Designing a minibinder against a hemerythrin-like domain

A helical phenylalanine, with leucines and charged side chains around it, marks the site studied here on a hemerythrin-like domain-containing protein from Planctomycetota.

Target sequence: MVKLIEEFKKEHSLIVDTLSKSRKIGVDSREGQDKILSAKDFILAHLKKEDEKLYPLLRKAAKSSQRLKELLGEFDKDMNEITSYILEFFNDYTATTGSELAMELEKFVTILERRILREETFLFAEFEKLHE

Starting binder, 78 residues: MLASMTRAELHRYAFALQREAGRSKDPEERRALARRLEEILRRAGDRLTPEKIEDVRFAIRYMELYAEEERRRREARQ

Co-folded model of the target and the binder:
């Protein structure tokens, strides 16, 4: 279990590095857009792994922890929509023009960074407490 | 300096501090990072989105609660 969180943190570092490079290049540029799109399969696999191995355990523990229930409650609306949005975004990529793609990529980057921050700031620590 | 940062740079700076604080296991380091996040809110909060302001405030409060819990646990074991 502790090794699982370290795996997630490593995956987060790769994702954050990719997003940072894309923003430095410019998300409105083809090169910046391609940087994010080249990481598509990695990002989707990471999110699926979290949805399968992290969040079910946190939701189960929240039944007996009011603090964790409140933490997850603040995320639940966004969390249920984030995975679906990201899947739809990557599936619709070829239909999107340059300026529309830049707008959609910035939304994608914002949503993904917000999920990463909430996990690293709050949820990973709560998960580790469950396995002490 | 905060005054010379663009809005994008400010958001990235706040993001980096939040991430560093979340990854730290040292309560004193977390508190120092939380104080820097508080300074961002005081000096540059009007240049952050409302969503970012709320994320930063929540992170600061959680780090304070976490530090208080750790202190109580150490005292209870003595």
């Amino acid at each position: 279990m502790v090794k699982l969180i370290e795996e997630f943190k490593k995956e987060h570092s790769l994702i954050v590095d990719t997003l940072s490079k894309s923003r430095k290049i410019g998300v409105d540029s083809r090169e910046g857009q391609d940087k994010i799109l080249s990481a598509k399969d990695f990002i989707l696999a990471h999110l699926k792994k979290e949805d399968e191995k992290l969040y079910p355990l946190l939701r189960k523990a929240a039944k007996s922890s009011q603090r964790l229930k409140e933490l997850l409650g603040e995320f639940d609306k966004d969390m249920n929509e984030i995975t679906s949005y990201i899947l739809e975004f990557f599936n619709d990529y070829t239909a999107t023009t340059g300026s529309e793609l830049a707008m959609e990529l910035e939304k994608f980057v914002t949503i993904l960074e917000r999920r990463i921050l909430r996990e690293e700031t709050f949820l990973f620590a709560e998960f580790e407490k469950l396995h002490e | 300096m905060l005054a010379s940062m663009t809005r994008a740079e400010l958001h990235r700076y706040a993001f980096a501090l939040q991430r560093e604080a979340g990854r730290s296991k040292d309560p004193e380091e977390r508190r120092a990072l939380a104080r820097r996040l508080e300074e961002i809110l005081r000096r540059a909060g009007d240049r952050l989105t409302p969503e970012k302001i709320e994320d930063v405030r929540f992170a600061i409060r959680y780090m304070e609660l976490y530090a208080e819990e750790e202190r109580r646990r150490r005292e209870a074991r003595q």

However reasonable they look, all the structures and binding effects below are computed, and none is measured. Each candidate is built on the best design so far, called the template, and compared with it.

1. Binder Lys52 goes to Glu and Asp55 to Glu. In helix 3, Lys52 grazes target Leu117, while Asp55 forms salt bridges with target Arg114 and Arg118. The candidate comes out about level in the prediction, so the template stays. In a shifted pose, Glu55 pairs only with Arg114 and Glu52 has no steady partner; gains and losses elsewhere may cancel.

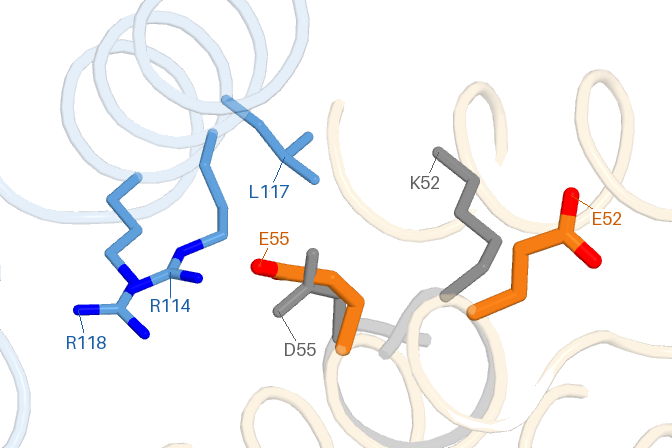
Asp55 to Glu and Lys52 to Glu, with old side chains gray, new ones orange, and target Arg114, Leu117 and Arg118 blue. Dashes in these pictures mark polar contacts in a single prediction; a bond that most other predictions lack is treated as absent in the text.

2. Binder Asp55 goes to Gln, removing the charge that pairs with target Arg114 and Arg118. The substitution is predicted to boost binding and enters the template. Gln55 only brushes target Arg114 and Leu117, while binder Gln18 gains a hydrogen bond to target Thr121. Perhaps the salt bridges do not repay the cost of stripping water from an acid here.

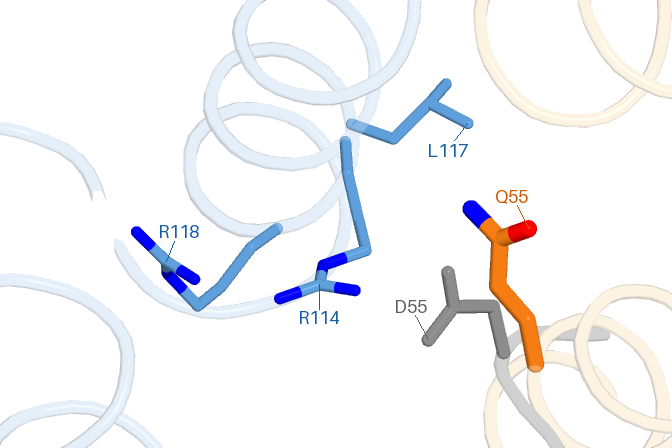
Asp55 to Gln, with target Arg114, Leu117 and Arg118.

3. Binder Phe15 goes to Asn, Lys25 to Arg and Ala44 to Gly. Phe15 in helix 1 rests on target Val16, Glu113 and Leu117, loop residue Lys25 grazes target Glu128, and Ala44 has no steady contact. The candidate is superior by the score and becomes the template. The pose shifts: Asn15 retains Leu117, Arg25 pairs with target Glu132, and binder Ala59 meets target Phe122. No single substitution can be credited.

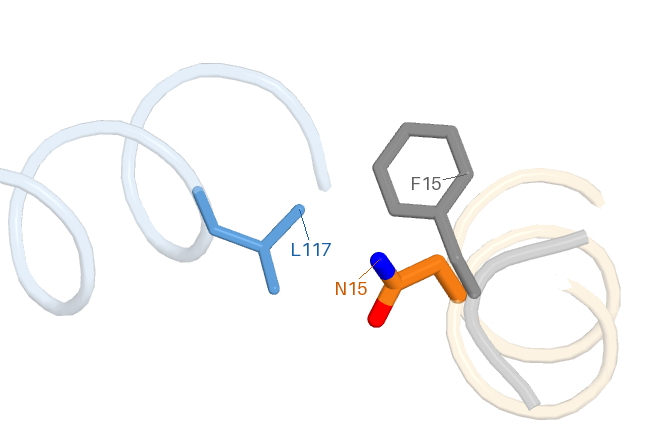
Phe15 to Asn, with target Leu117 and the old binder overlaid on the new pose.

4. Binder Arg25 goes to Tyr and Ala59 to Glu. Arg25 pairs with target Glu132, and Ala59 lies against target Phe122. The candidate falls far behind in the prediction. The binder docks differently, with Tyr25 hydrogen-bonded to target Asp78 and Glu59 paired with target Arg114. Either the lost salt bridge or an acid facing an aromatic ring could be responsible.

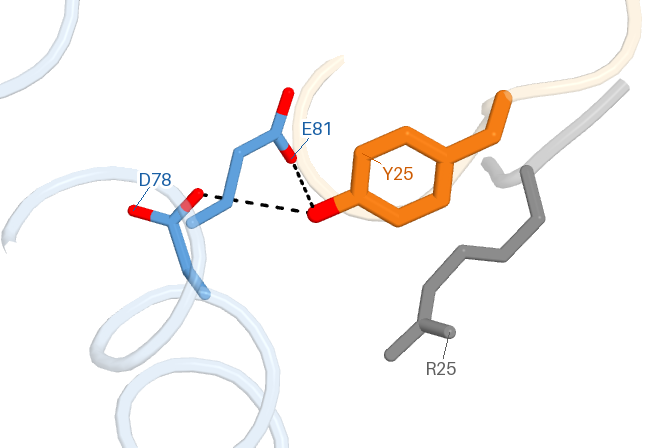
Arg25 to Tyr, with target Asp78 and Glu81 and the old binder overlaid on the new pose.

5. Binder Gln55 goes to Asp and Glu69 to Tyr. Gln55 skims target Arg114, Leu117 and Arg118; Glu69 pairs with target Arg67 and hydrogen-bonds to target Ser65 and the backbone of Gln66 and Arg67. These substitutions are expected to reduce affinity greatly, and no reliable pose emerges. Tyrosine probably cannot reproduce the carboxylate's network, though Asp55 may also contribute.

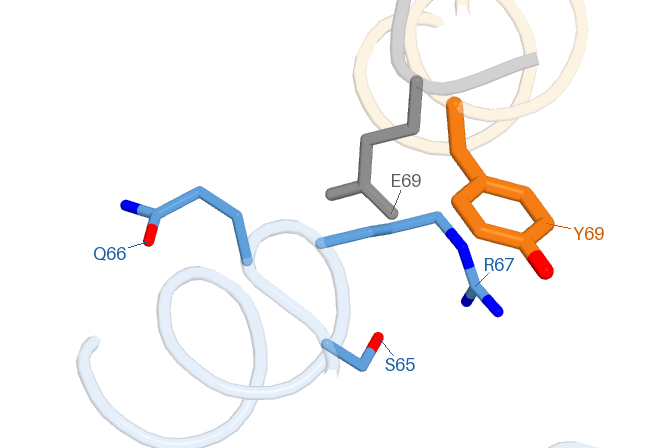
Glu69 to Tyr, with target Ser65, Gln66 and Arg67.

6. Binder Arg19 goes to Met and Glu69 to Gln. Arg19 lightly touches target Leu117 and Thr121, while Glu69 holds the network around target Arg67. By the score, the candidate is far inferior. Met19 lies against Thr121, and Gln69 makes just a hydrogen bond to Arg67. Since glutamine is close to glutamate in shape, the missing charge is a likely cause, although it is not tested alone.

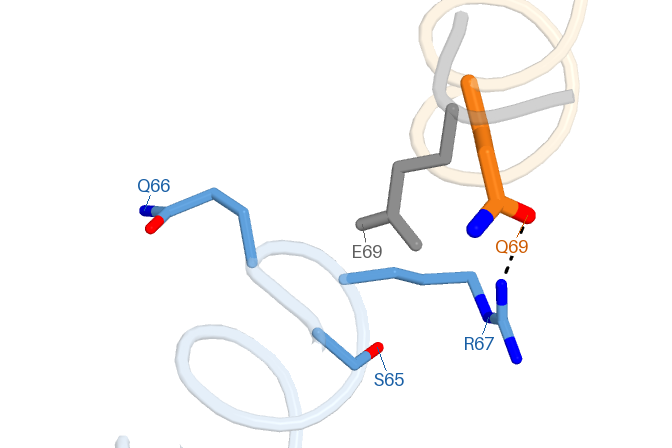
Glu69 to Gln, with target Ser65, Gln66 and Arg67.

7. Binder Gln18 goes to Gly and Phe58 to Met. Gln18 grazes target Thr121 and Phe122; Phe58 rests on target Glu70, Leu71 and Glu74. Binding is predicted to diminish sharply, and the binder cannot be placed with confidence. Glycine may loosen helix 1, or flexible methionine may replace the flat ring poorly.

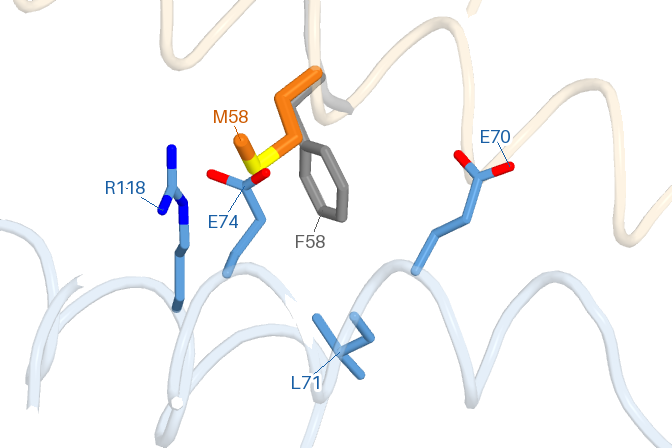
Phe58 to Met, overlaid on the earlier pose, with target Glu70, Leu71, Glu74 and Arg118.

8. Binder Glu51 goes to Arg and Glu68 to Arg, both in helix 3. Glu51 touches target Thr110, and Glu68 has no steady partner. This candidate comes out ahead in the prediction and is the new template. Arg51 pairs with target Glu113 and Arg68 with target Glu70, while the backbones of binder Gly22 and Ser24 hydrogen-bond to target Lys129. Better charge matching at either position could explain the gain.

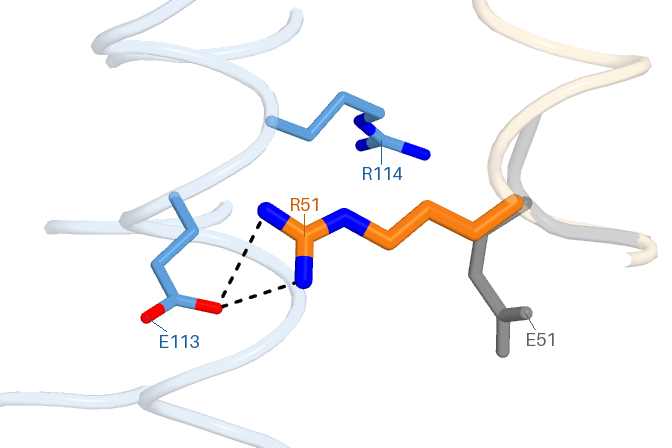
Glu51 to Arg, with target Glu113 and Arg114 and the old binder overlaid on the new pose.

9. Binder Ala59 goes to Gly, removing the methyl group that meets target Phe122. A large reduction in affinity is expected. The pose shifts, leaving Gly59 faintly touching target Leu87, and binder Arg51, Phe58 and Leu65 lose their respective contacts with target Glu113, Leu71 and Arg67. In this template, the methyl seems to help seat helix 3.

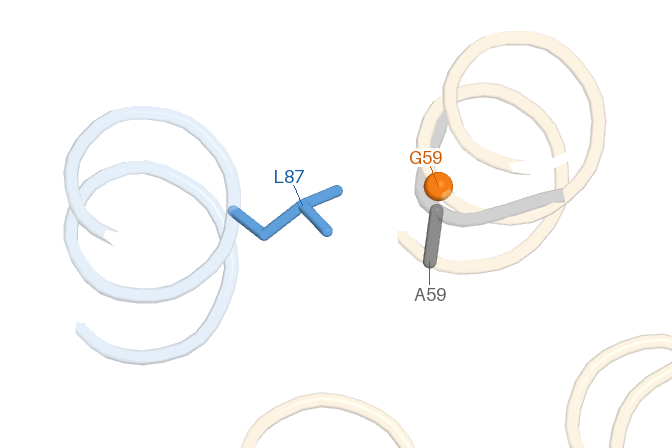
Ala59 to Gly, with target Leu87 and the old binder overlaid on the new pose.

10. Binder Gly22 goes to Pro, Arg61 to Asn and Leu65 to Glu. The Gly22 backbone hydrogen-bonds to target Lys129, Arg61 pairs with target Glu70, and Leu65 covers target Arg67, Glu70 and Leu71. The prediction puts the candidate far behind. Pro22 makes only glancing contacts, Asn61 has no steady partner, and Glu65 sits near Glu70. Charge repulsion, the lost salt bridge and helix distortion by proline are all plausible causes.

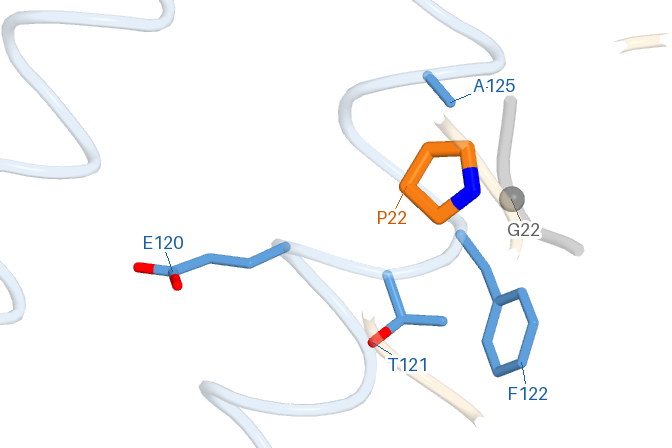
Gly22 to Pro, with target Glu120, Thr121, Phe122 and Ala125.

11. Binder Gln18 goes to Asn, shortening a side chain that brushes target Thr121 and Phe122. The result is markedly inferior by the score, with no dependable pose. Such light contacts do not explain so large a loss.

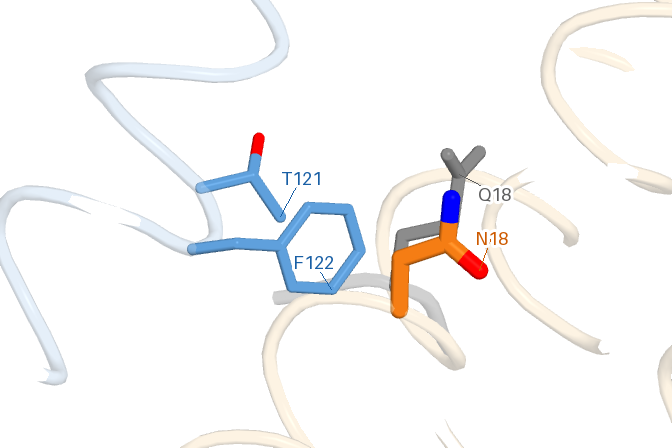
Gln18 to Asn, overlaid on the earlier pose, with target Thr121 and Phe122.

12. Binder Gln18 goes to Asn and Arg51 to Glu. Gln18 brushes target Thr121 and Phe122, and Arg51 pairs with target Glu113. Together the substitutions are expected to enhance affinity, and both enter the template. Asn18 keeps the light contacts, while Glu51 touches target Thr110 and pairs with target Arg114. Only Glu51 separates this from candidate 11, so its salt bridge may steady the pose. That also hints that binder Arg68 is the useful part of candidate 8.

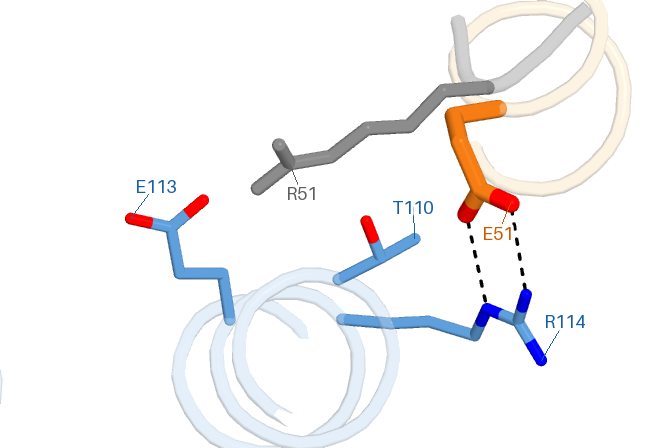
Arg51 to Glu, with target Thr110, Glu113 and Arg114.

13. Binder Met5 goes to Lys and Arg61 to Tyr. Met5, in a loop, has no steady target contact; Arg61 now pairs with target Glu74. The pair is predicted to diminish binding greatly, leaving the pose uncertain. Loss of the salt bridge seems the likelier cause.

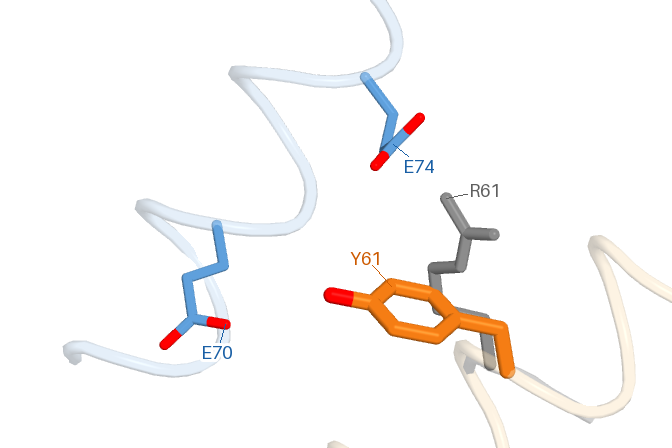
Arg61 to Tyr, overlaid on the earlier pose, with target Glu70 and Glu74.

14. Binder Arg25 goes to Asn and Arg72 to Lys. Arg25 pairs with target Glu132 while lying against the similarly charged target Lys129, and Arg72 rests on target Gln66. The candidate ends up far behind in the prediction. Asn25 merely grazes Lys129, Lys72 has no steady contact, and binder Ser24 and Arg61 lose their bonds to the target. Arginine's reach may matter at either position.

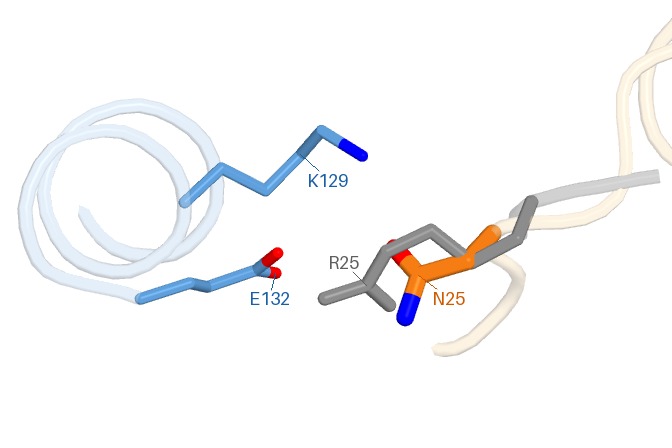
Arg25 to Asn, with target Lys129 and Glu132.

15. Binder Arg61, the partner of target Glu74, goes to Tyr alone. Affinity is expected to fall steeply, and no trustworthy pose is found. This substitution is thus enough to account for candidate 13, probably because a neutral ring cannot replace a positive charge beside the target's acids.

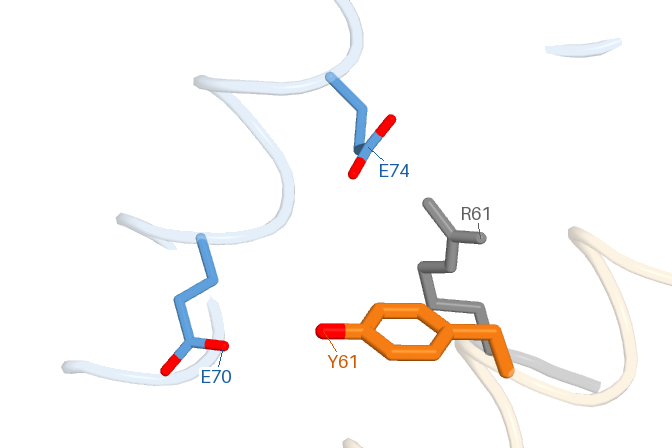
Arg61 to Tyr, overlaid on the earlier pose, with target Glu70 and Glu74.

16. Binder Arg25 goes to Lys, Leu65 to Ile and Arg68 to Lys. Arg25 contacts target Lys129 and Glu132, Leu65 covers target Arg67, Glu70 and Leu71, and Arg68 pairs with that same Glu70. The candidate proves far inferior by the score. Ile65 and Lys68 keep those partners, but Lys25 disengages and binder Ser24 loses its hydrogen bond to Lys129. This points to the loop without isolating it.

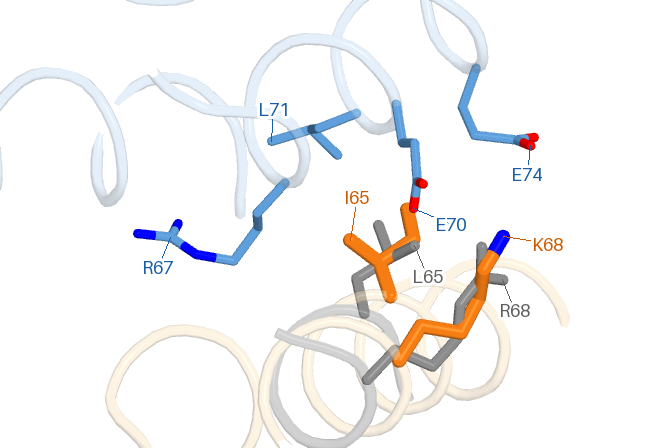
Leu65 to Ile and Arg68 to Lys, with target Arg67, Glu70, Leu71 and Glu74.

17. Binder Ser24 goes to Gly, Arg25 to Tyr and Ala59 to Glu. The loop residues hold target Lys129 and Glu132, and Ala59 meets target Phe122. Predicted binding diminishes severely, with no convincing pose. The likely causes echo candidate 4: a lost loop salt bridge and a charge facing a nonpolar surface.

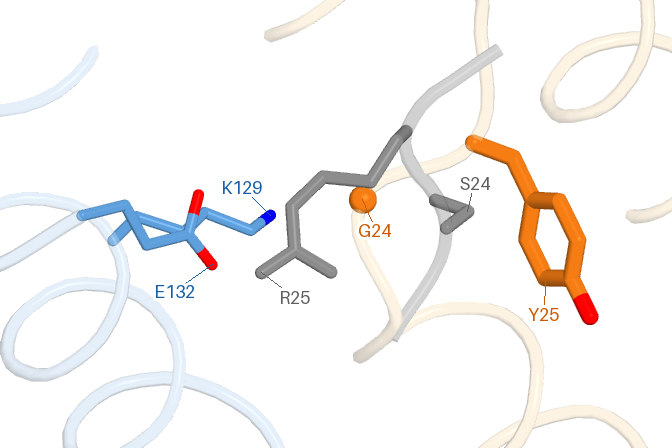
Arg25 to Tyr and Ser24 to Gly, overlaid on the earlier pose, with target Lys129 and Glu132.

18. Binder Arg19 goes to Gln and Ala59 to Gly. Arg19 skims target Thr121, and Ala59 rests on target Phe122. The candidate is roughly equal by the score and is not carried forward. Both new residues touch those partners lightly, while binder Asn18 settles against Phe122, possibly making up for the methyl.

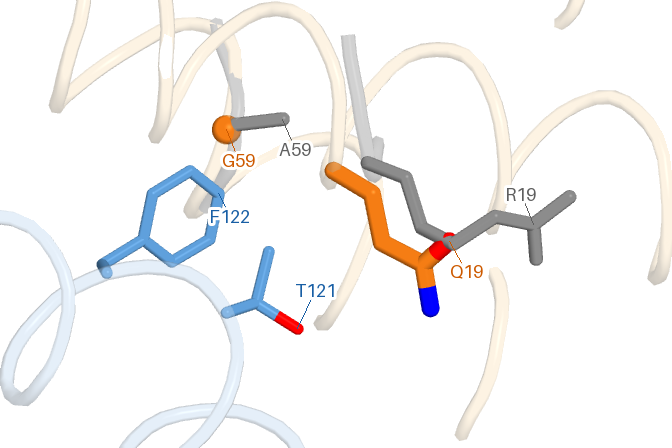
Ala59 to Gly and Arg19 to Gln, with target Thr121 and Phe122.

19. Binder Ala59, which lies against target Phe122, goes to Gly alone. Predicted binding is essentially unchanged, and the template stays. Gly59 just brushes the ring, binder Asn18 again leans on it, and the binder's Gly22 backbone hydrogen-bonds to target Lys129. The contrast with candidate 9 suggests that Asn18, Glu51 or both make the binder less dependent on the methyl.

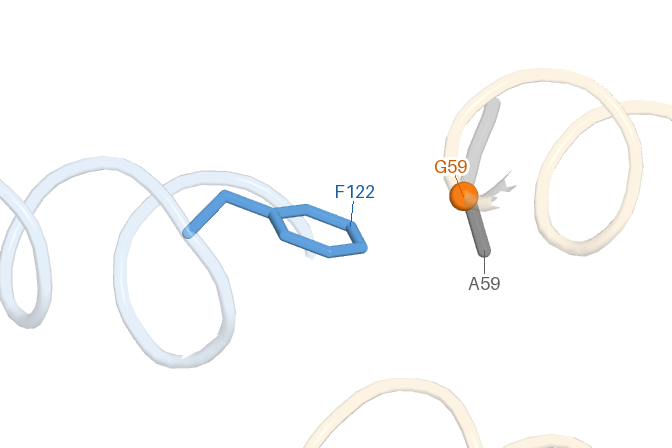
Ala59 to Gly, with target Phe122.

The best design overall is candidate 12, which comes out far ahead of the start in the prediction and has a confidently modelled interface. It carries Phe15 to Asn, Gln18 to Asn, Lys25 to Arg, Ala44 to Gly, Asp55 to Gln and Glu68 to Arg.

Final sequence: MLASMTRAELHRYANALNREAGRSRDPEERRALARRLEEILRRGGDRLTPEKIEQVRFAIRYMELYAREERRRREARQ

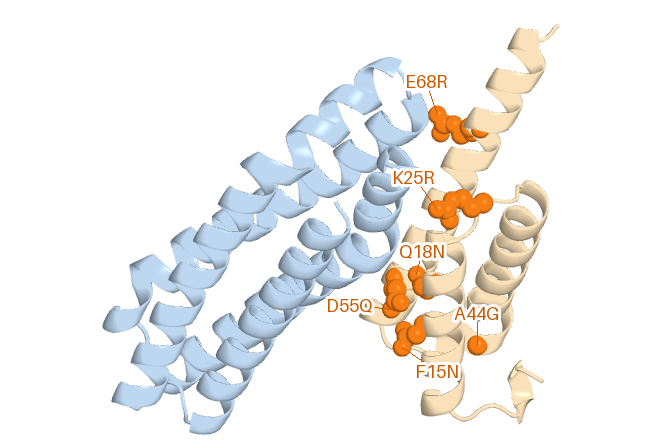
The final complex, with the target pale blue, the binder pale orange and side chains that differ from the start as orange spheres.

The predictions favor a binder whose helix 3 covers target Leu71 and Phe122 with aromatic and nonpolar side chains: Phe58, Tyr62, Leu65 and a small residue at 59, where alanine is more dependable than glycine. Binder Tyr62 and Tyr66, neither of them varied, add hydrogen bonds to target Glu126 and Lys129. At binder position 55, neutral glutamine is favored over aspartate despite the acid's salt bridges.

Around this core, the predictions favor matched charges: binder Glu51 with target Arg114, binder Arg61 with target Glu74, binder Arg68 with target Glu70, binder Glu69 with target Arg67, and binder Arg25 with target Glu132. Tyrosine at binder position 61 is disfavored on its own. On the weaker evidence of combined substitutions, the predictions also argue against acids at binder positions 59 and 65, and against replacing the binder's Arg25, Phe58 or Glu69.